User: The target is the copper resistance protein CopC from an Oxalobacteraceae bacterium.

Target sequence: MNYFSFKRIFTIAAATLLASLAQLSWAHAVLQKSSPASNAVLSAAPKEIRTAFNEALEAAFSTITVSDDIGKMVATAKSNVDPADPKAMSLALPPMTAGRYHVKWTAVTVDGHRTHGTYTFSVRK

Starting nanobody sequence: QVQLQESGGGLVQAGGSLRLSCAKSGRTGLLKATGWFRQAPGKEREFVAAIQWEGGSTNYADSVKGRFTILRDKGMNTAYLQMNSLEPEDTAVYYCAATLDDDIPDGDEIFWGQGTQVTVSS

Co-folded model of the target and the binder:
């Protein structure tokens, strides 16, 4: 066994352990990533909102909504928790004009803890 | 204020059945989703089943699939959890949970019942 192979095995094991410990210490869903990202300024209108969380979500109580700057709801479709990846939730978007948009998310974990948040993105002319 | 009135808990032998109910009363507003969570002694609360009010879509925890059925009666503002083939591991306090469909900020708040004990003896 060469030095590089042992080092990679140790690094992978340590990262896996740390991820497991972090998962055990979190009782609430925390937004980890979004597409579009918070405060993004996009040259083309996005076709969906996709969010990723640290915990599995319960689909019936978890939601994403989008509104414009005057508070008008943009999407009429329902958001969905991905059945193949229950840490991910998405919302299909209609064609959107240039402007600023507000994303509101509510995440309910499978143990019933609720978190929520908001962020914005913009579509450039 | 929304209130959730739970009933139907009790003691039952393994293999038996119980039917829980959860009726919404109080402030006006349409139900968006209703579901059940449970908590056994010394364990974290866990999801059991939920139903989306308008479409009737259901979701179940793996541990109860095929044994439990969630139903709603929109006219009565009531959800039911039919629990069949009960096992001692189903022993827990069962909590009804609901959200409302409204336009107010934080309208996705979860309202909780007080819980009803289900005890499954061997």
């Amino acid at each position: 066994m060469n030095y590089f192979s042992f080092k990679r095995i140790f690094t992978i094991a340590a990262a896996t352990l740390l991820a497991s410990l972090a998962q055990l210490s979190w009782a609430h869903a925390v937004l980890q990533k979004s597409s579009p990202a918070s405060n993004a300024v996009l040259s083309a209108a996005p076709k969906e909102i996709r969010t990723a969380f640290n915990e599995a979500l319960e689909a019936a109580f978890s939601t994403i909504t989008v509104s414009d700057d005057i508070g008008k709801m943009v999407a009429t479709a329902k958001s969905n928790v991905d059945p193949a990846d229950p840490k991910a939730m998405s919302l299909a978007l209609p064609p959107m004009t240039a402007g600023r948009y507000h994303v509101k998310w509510t995440a309910v974990t499978v143990d019933g803890h609720r978190t929520h948040g908001t962020y914005t993105f913009s579509v450039r002319k | 204020q929304v209130q959730l009135q739970e009933s139907g808990g009790g003691l039952v032998q393994a293999g038996g059945s119980l039917r829980l109910s959860c009726a919404k009363s109080g402030r006006t507003g349409l139900l968006k989703a209703t579901g059940w969570f449970r908590q056994a002694p010394g364990k974290e609360r866990e999801f059991v089943a939920a139903i989306q009010w308008e479409g009737g879509s259901t979701n179940y925890a793996d541990s109860v699939k095929g044994r439990f059925t969630i139903l709603r009666d929109k006219g009565m503002n009531t959800a039911y959890l039919q629990m069949n083939s009960l096992e001692p591991e189903d022993t827990a306090v069962y909590y009804c949970a609901a959200t409302l469909d409204d336009d107010i900020p934080d309208g996705d708040e979860i309202f909780w019942g007080q819980g009803t004990q289900v005890t499954v003896s061997s």

All structures and binding changes here are computed predictions, not laboratory measurements.

The first trial makes T28I, Q52N, T99G and E109F in the binder. T99 rests against target F61, Q52 grazes target A59, A60 and K78, E109 grazes target R114, and T28 has no steady contact. Is this variant predicted to bind more strongly?

Advisor: No, it is predicted to bind far more weakly, and no reliable bound pose emerges. Glycine may leave target F61 uncovered, but any of the four substitutions could be responsible. The starting design remains the parent, the best design so far.

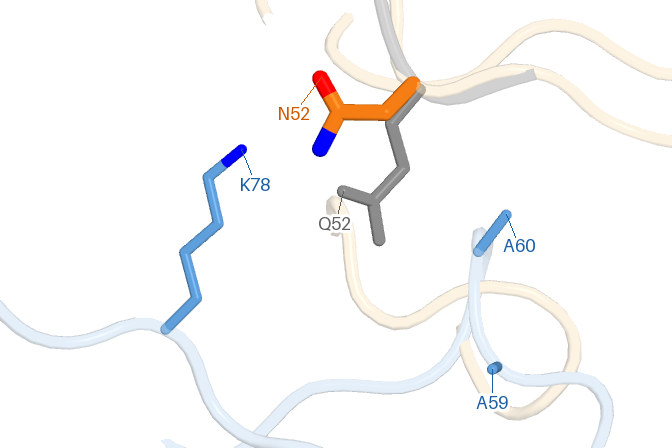
Q52N is overlaid on the parent's pose, with the old side chain gray, the new one orange, and target A59, A60 and K78 blue. These views use one predicted model apiece and draw its polar contacts as dashes; the description keeps to bonds found in a majority of the models.

User: In CDR2, binder N59 hydrogen-bonds to target E58. Would swapping the parent for the N59F variant improve our hit?

Advisor: Yes, an improvement is predicted. F59 gives up that bond and lies against target A59 and A60, whose small nonpolar side chains probably suit an aromatic face. Elsewhere, binder A50 meets target F61, and binder D106 and G107 gain backbone hydrogen bonds to target R114, while binder D108 loses its bond to target T106. N59F is carried forward.

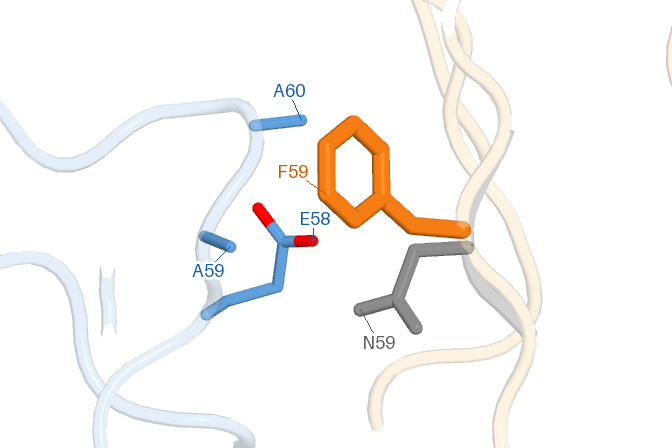
N59F is shown beside target E58, A59 and A60.

User: Binder G35 brushes target F61 and A50 sits against it, while binder P105 and D106 make backbone hydrogen bonds to target K104 and R114, respectively. In which direction do G35N, A50Q, P105L and D106N push binding?

Advisor: Steeply downward in the prediction, with no dependable pose. Larger polar side chains may crowd target F61, though the two CDR3 substitutions could matter as much.

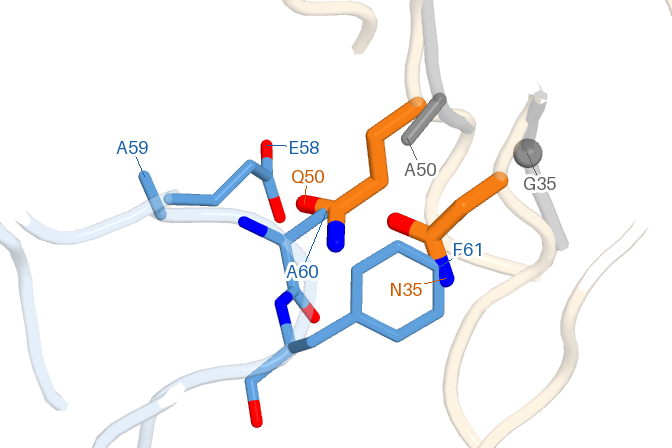
A50Q and G35N are overlaid on the parent's pose near target E58, A59, A60 and F61.

User: Binder A97, at the base of CDR3, lightly touches target F61. If we introduce A97R, should we expect the binder to improve?

Advisor: No, expect a large decline. The variant cannot be placed with confidence, perhaps because a long, charged side chain fits poorly beside that nonpolar ring.

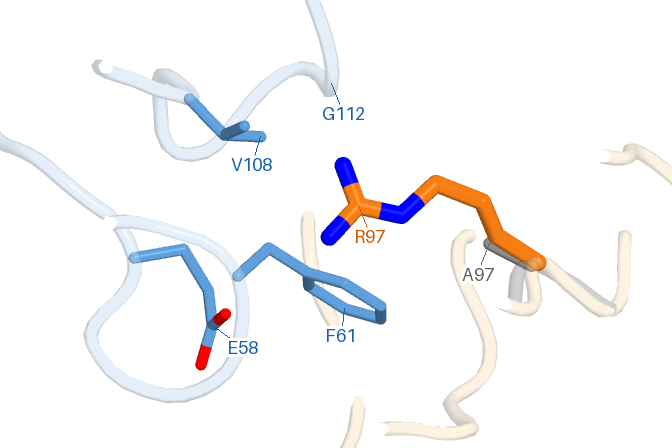
A97R is overlaid on the parent's pose near target E58, F61, V108 and G112.

User: P105R replaces the CDR3 proline whose backbone bonds to target K104. Is this variant predicted to bind more strongly?

Advisor: No, predicted binding is far weaker, and the pose is uncertain. Arginine might be repelled by target K104 and R114 or might reshape the loop, but there are no reliable contacts to decide this.

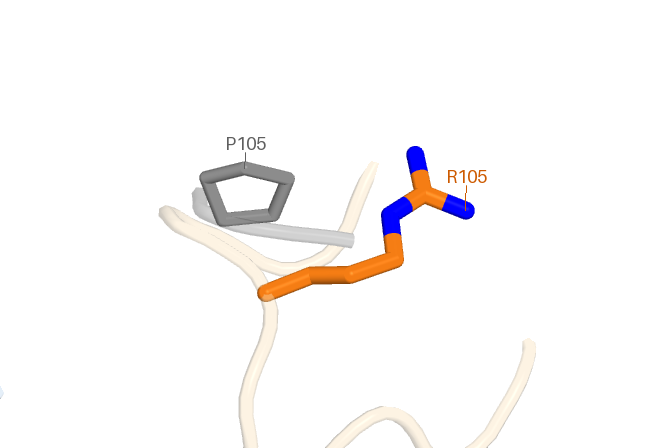
P105R is shown with no target residue close enough to draw.

User: Binder F59 lies against target A59 and A60. Would trading the parent for the F59I variant improve our hit?

Advisor: No, a large setback is predicted, with no trustworthy pose. Being hydrophobic is apparently not enough here: branched isoleucine probably cannot cover the two alanines as a flat ring does.

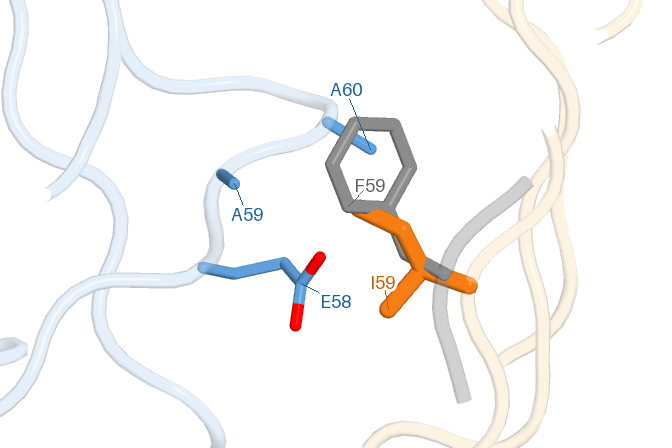
F59I is shown beside target E58, A59 and A60.

User: Binder E109, in CDR3, only skims target R114. In which direction does E109W push binding?

Advisor: Sharply downward, by the prediction, and no convincing pose forms. The glutamate's negative charge may help near target R114 despite the light contact, or tryptophan may be too bulky.

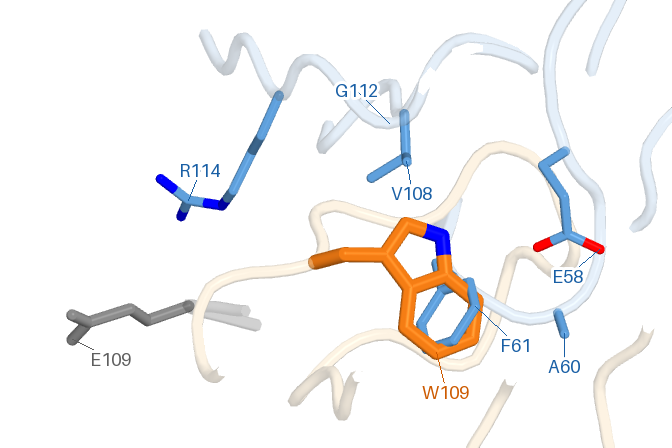
E109W is overlaid on the parent's pose, with target residues including F61, V108 and R114.

User: A97Y returns to the binder alanine that grazes target F61. Should we expect an improvement?

Advisor: No, expect a large decline. Y97 does press against target F61 and V108, but binder P105, D106 and G107 lose their backbone bonds to target K104 and R114. The ring seems to gain contact at the cost of displacing CDR3. Together with A97R, this suggests that the position needs a small residue.

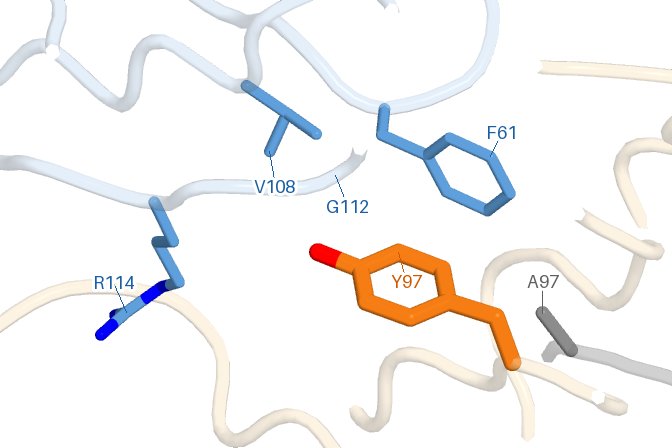
A97Y is shown with target F61, V108, G112 and R114.

User: In the parent, Q52 of CDR2 rests on target A60. Is the Q52R variant predicted to bind more strongly?

Advisor: Yes, stronger binding is predicted. R52 keeps that contact and hydrogen-bonds to the backbone of target A59 and S79. Arginine's reach and multiple donors probably suit these carbonyl oxygens, outweighing the lost bond between binder P105 and target K104. Q52R joins N59F in the parent.

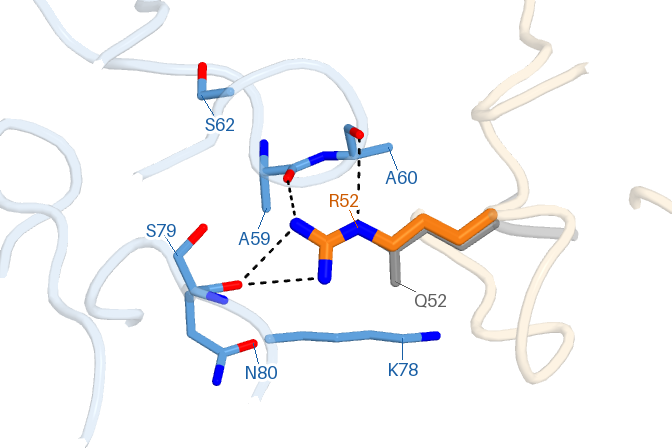
Q52R is shown with target A59, A60, S62, K78, S79 and N80.

User: Binder T34 and A98 brush target F61, binder T99 sits against it, and binder E109 skims target R114. Would a variant with T34L, A98D, T99L and E109Y improve our hit?

Advisor: No, it is a large predicted setback, without a reliable pose. A charge near target F61 could be costly, as could another aromatic residue at binder position 109, but their effects cannot be separated from the rest.

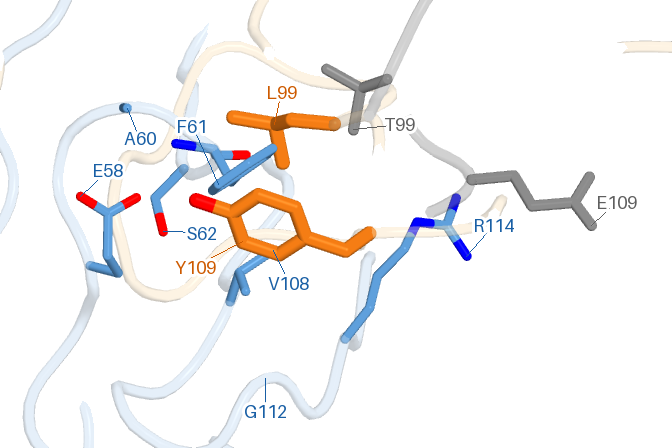
T99L and E109Y are overlaid on the parent's pose, with target residues including F61, V108 and R114.

User: Binder A33 rests on target F61 and G35 grazes it. Binder F59 covers target A59 and A60, and binder G107 brushes target K104 and R114. Which way do A33M, G35Y, F59N and G107L push binding?

Advisor: Far downward in the prediction, with no settled pose. F59N undoes an earlier gain, and the three larger side chains may crowd the interface.

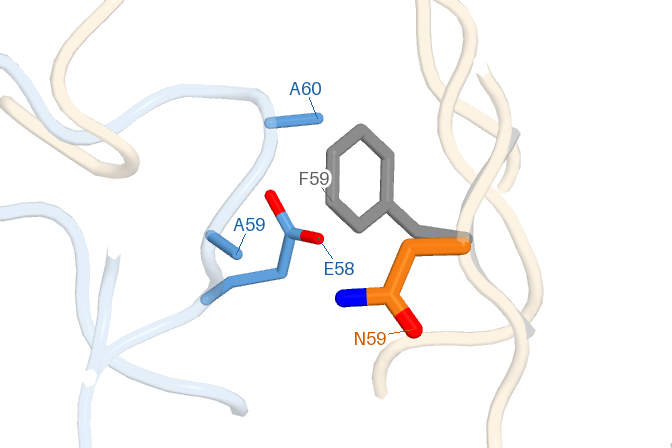
F59N is overlaid on the parent's pose beside target E58, A59 and A60.

User: Binder A33 rests on target F61, A98 grazes it, and binder D102 grazes target T65 and K104. Binder D108 hydrogen-bonds to target T63, lies against target T106 and has a backbone bond to target R114. With A33V, A98W, D102M and D108Y, should we expect improvement?

Advisor: No, expect a decline. V33 touches target A60 and F61, while W98 and M102 make no steady contact. Y108 keeps the backbone bond but only leans on target T63. Binder F47 and D106 gain contact with target F61 and H116, respectively, and binder R52 stops packing against target A60. Losing the aspartate's hydrogen bond may contribute, though no trial isolates it.

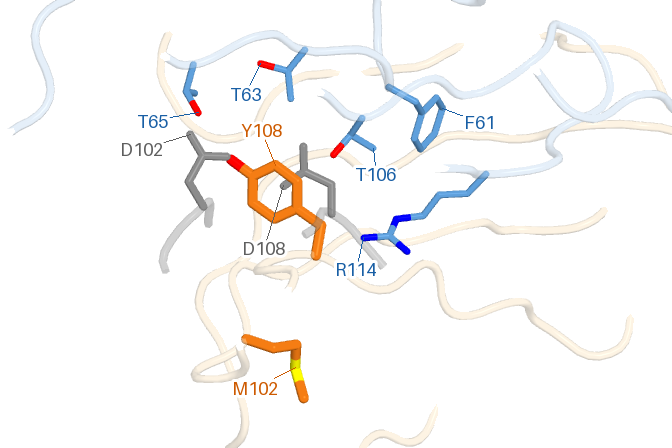
D108Y and D102M are shown with target F61, T63, T65, T106 and R114.

User: Binder R52 bonds to the backbone of target A59 and S79, and binder F59 covers target A59 and A60. Binder T34 grazes target F61, and W53 has no steady contact. Is a variant with T34M, R52D, W53L and F59N predicted to bind more strongly?

Advisor: No, it is predicted to bind far more weakly. D52 forms a salt bridge with target K78 and N59 bonds to target E58 again, while M34 still grazes target F61 and L53 stays clear. The new polar pairs probably cannot replace the arginine's bonds and the aromatic packing.

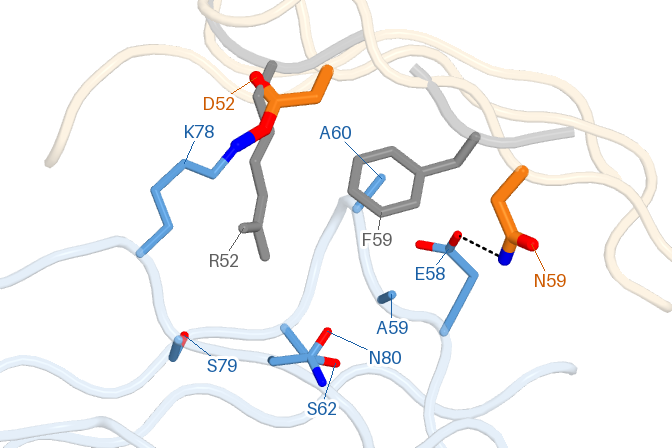
R52D and F59N are shown with target residues including E58, A59, A60, K78 and S79.

User: Binder A33 and T99 both rest on target F61, binder R52 bonds to the target backbone, and binder E109 skims target R114. Would adopting A33I, R52D, T99S and E109W improve our hit?

Advisor: No, a large setback is predicted, and the pose is unresolved. E109W was already harmful alone and aspartate cannot donate the arginine's hydrogen bonds, so both are plausible causes.

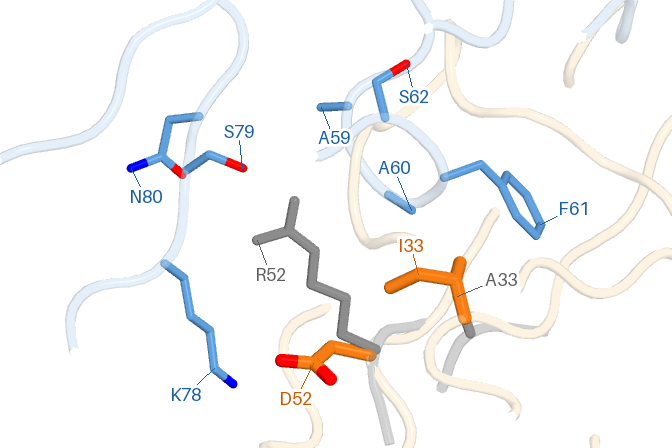
R52D and A33I are overlaid on the parent's pose, with target residues including A60, F61, K78 and S79.

User: Binder W53, in CDR2, has no lasting contact with the target. In which direction does W53P push binding?

Advisor: Nowhere; predicted binding stays about the same. P53 just reaches target A60, and target F61 gains contact with binder I110 while losing binder F37. The tryptophan seems to contribute little, and the parent is kept.

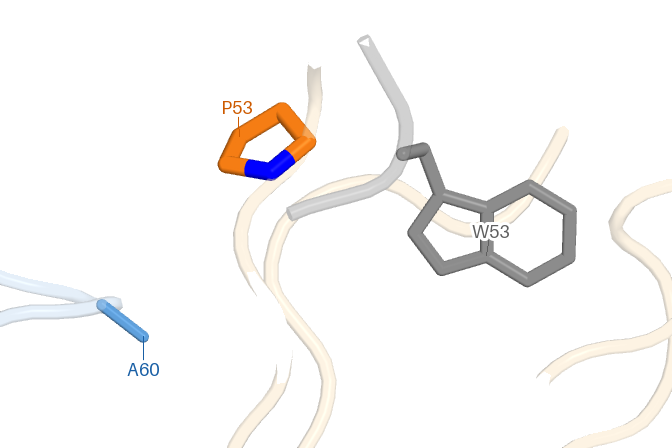
W53P is shown beside target A60.

User: E109F replaces the binder glutamate that skims target R114. On its own, should we expect it to help?

Advisor: No, expect a large decline, with no credible pose. As with tryptophan, either the lost charge or the added aromatic bulk may be responsible. The light contact alone does not explain so large an effect.

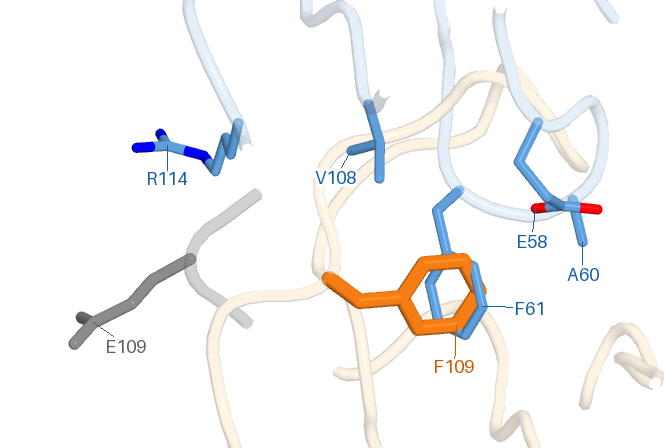
E109F is overlaid on the parent's pose with target E58, A60, F61, V108 and R114.

User: Binder F59 covers target A59 and A60, and binder T99 rests on target F61. Binder P105 now has no steady contact, while binder D106 has a backbone bond to target R114. Is a variant with F59W, T99I, P105N and D106T predicted to bind more strongly?

Advisor: Yes, stronger binding is predicted, and all four are carried forward. W59 and I99 keep the same partners, N105 stays clear, and binder T106 only brushes target K104 and H116. Binder K32 gains a hydrogen bond to target T63, binder R52 one to the backbone of target S62, and binder D108 a backbone bond to target T106. Binder I110 loses its packing against target V108. A broader ring and a more hydrophobic neighbor for target F61 may improve the fit, but no single substitution can take the credit.

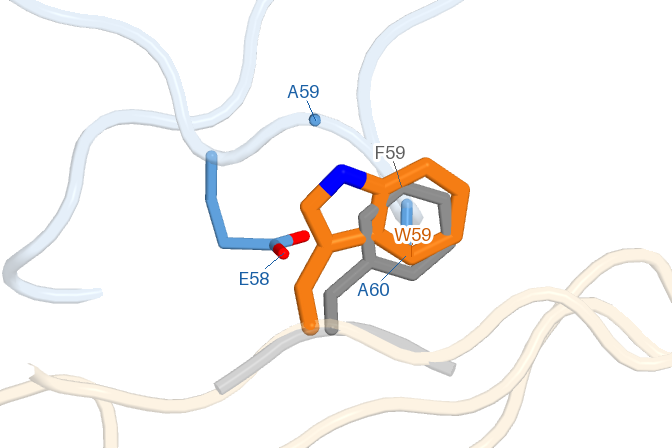
F59W is shown beside target E58, A59 and A60.

User: Which design is best overall?

Advisor: The one carrying Q52R, N59W, T99I, P105N and D106T relative to the start. Its predicted binding is far better than the starting design's, with moderate confidence in the modelled interface.

Final sequence: QVQLQESGGGLVQAGGSLRLSCAKSGRTGLLKATGWFRQAPGKEREFVAAIRWEGGSTWYADSVKGRFTILRDKGMNTAYLQMNSLEPEDTAVYYCAAILDDDINTGDEIFWGQGTQVTVSS

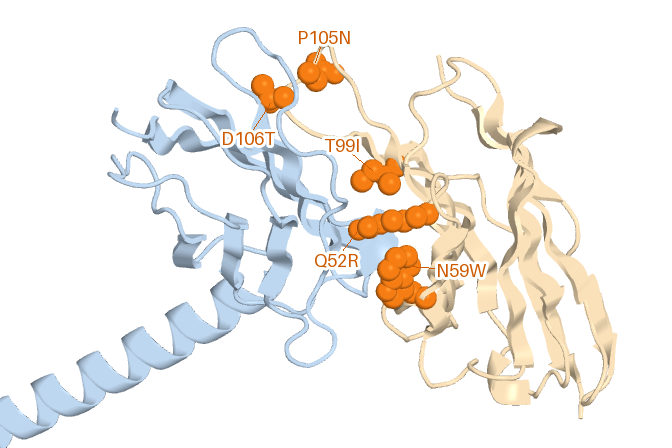
The final complex shows the target in pale blue and the binder in pale orange, with side chains that differ from the start as orange spheres.

User: What does this target want from a binder?

Advisor: The predictions favor close nonpolar cover for target A59, A60 and F61. An aromatic residue at binder position 59 covers the alanines, while binder A33, A50, A97, I99 and I110 surround the phenylalanine. Arginine at binder position 52 supplies hydrogen bonds to the nearby target backbone.

Polar partners suit the target's strands: in the final model, binder K32 and D108 bond to target T63, and binder D101 and D108 form salt bridges with target K104. The binder's framework residues F37, R45, F47 and W112 hold target V110 through G112, though no trial varies them.

The predictions argue against bulky residues at binder position 97, aromatics in place of E109, isoleucine at 59 and arginine at 105. Less certainly, since the evidence comes from combined substitutions, they favor keeping binder G35 and A50 small, retaining D108 and avoiding aspartate at 52.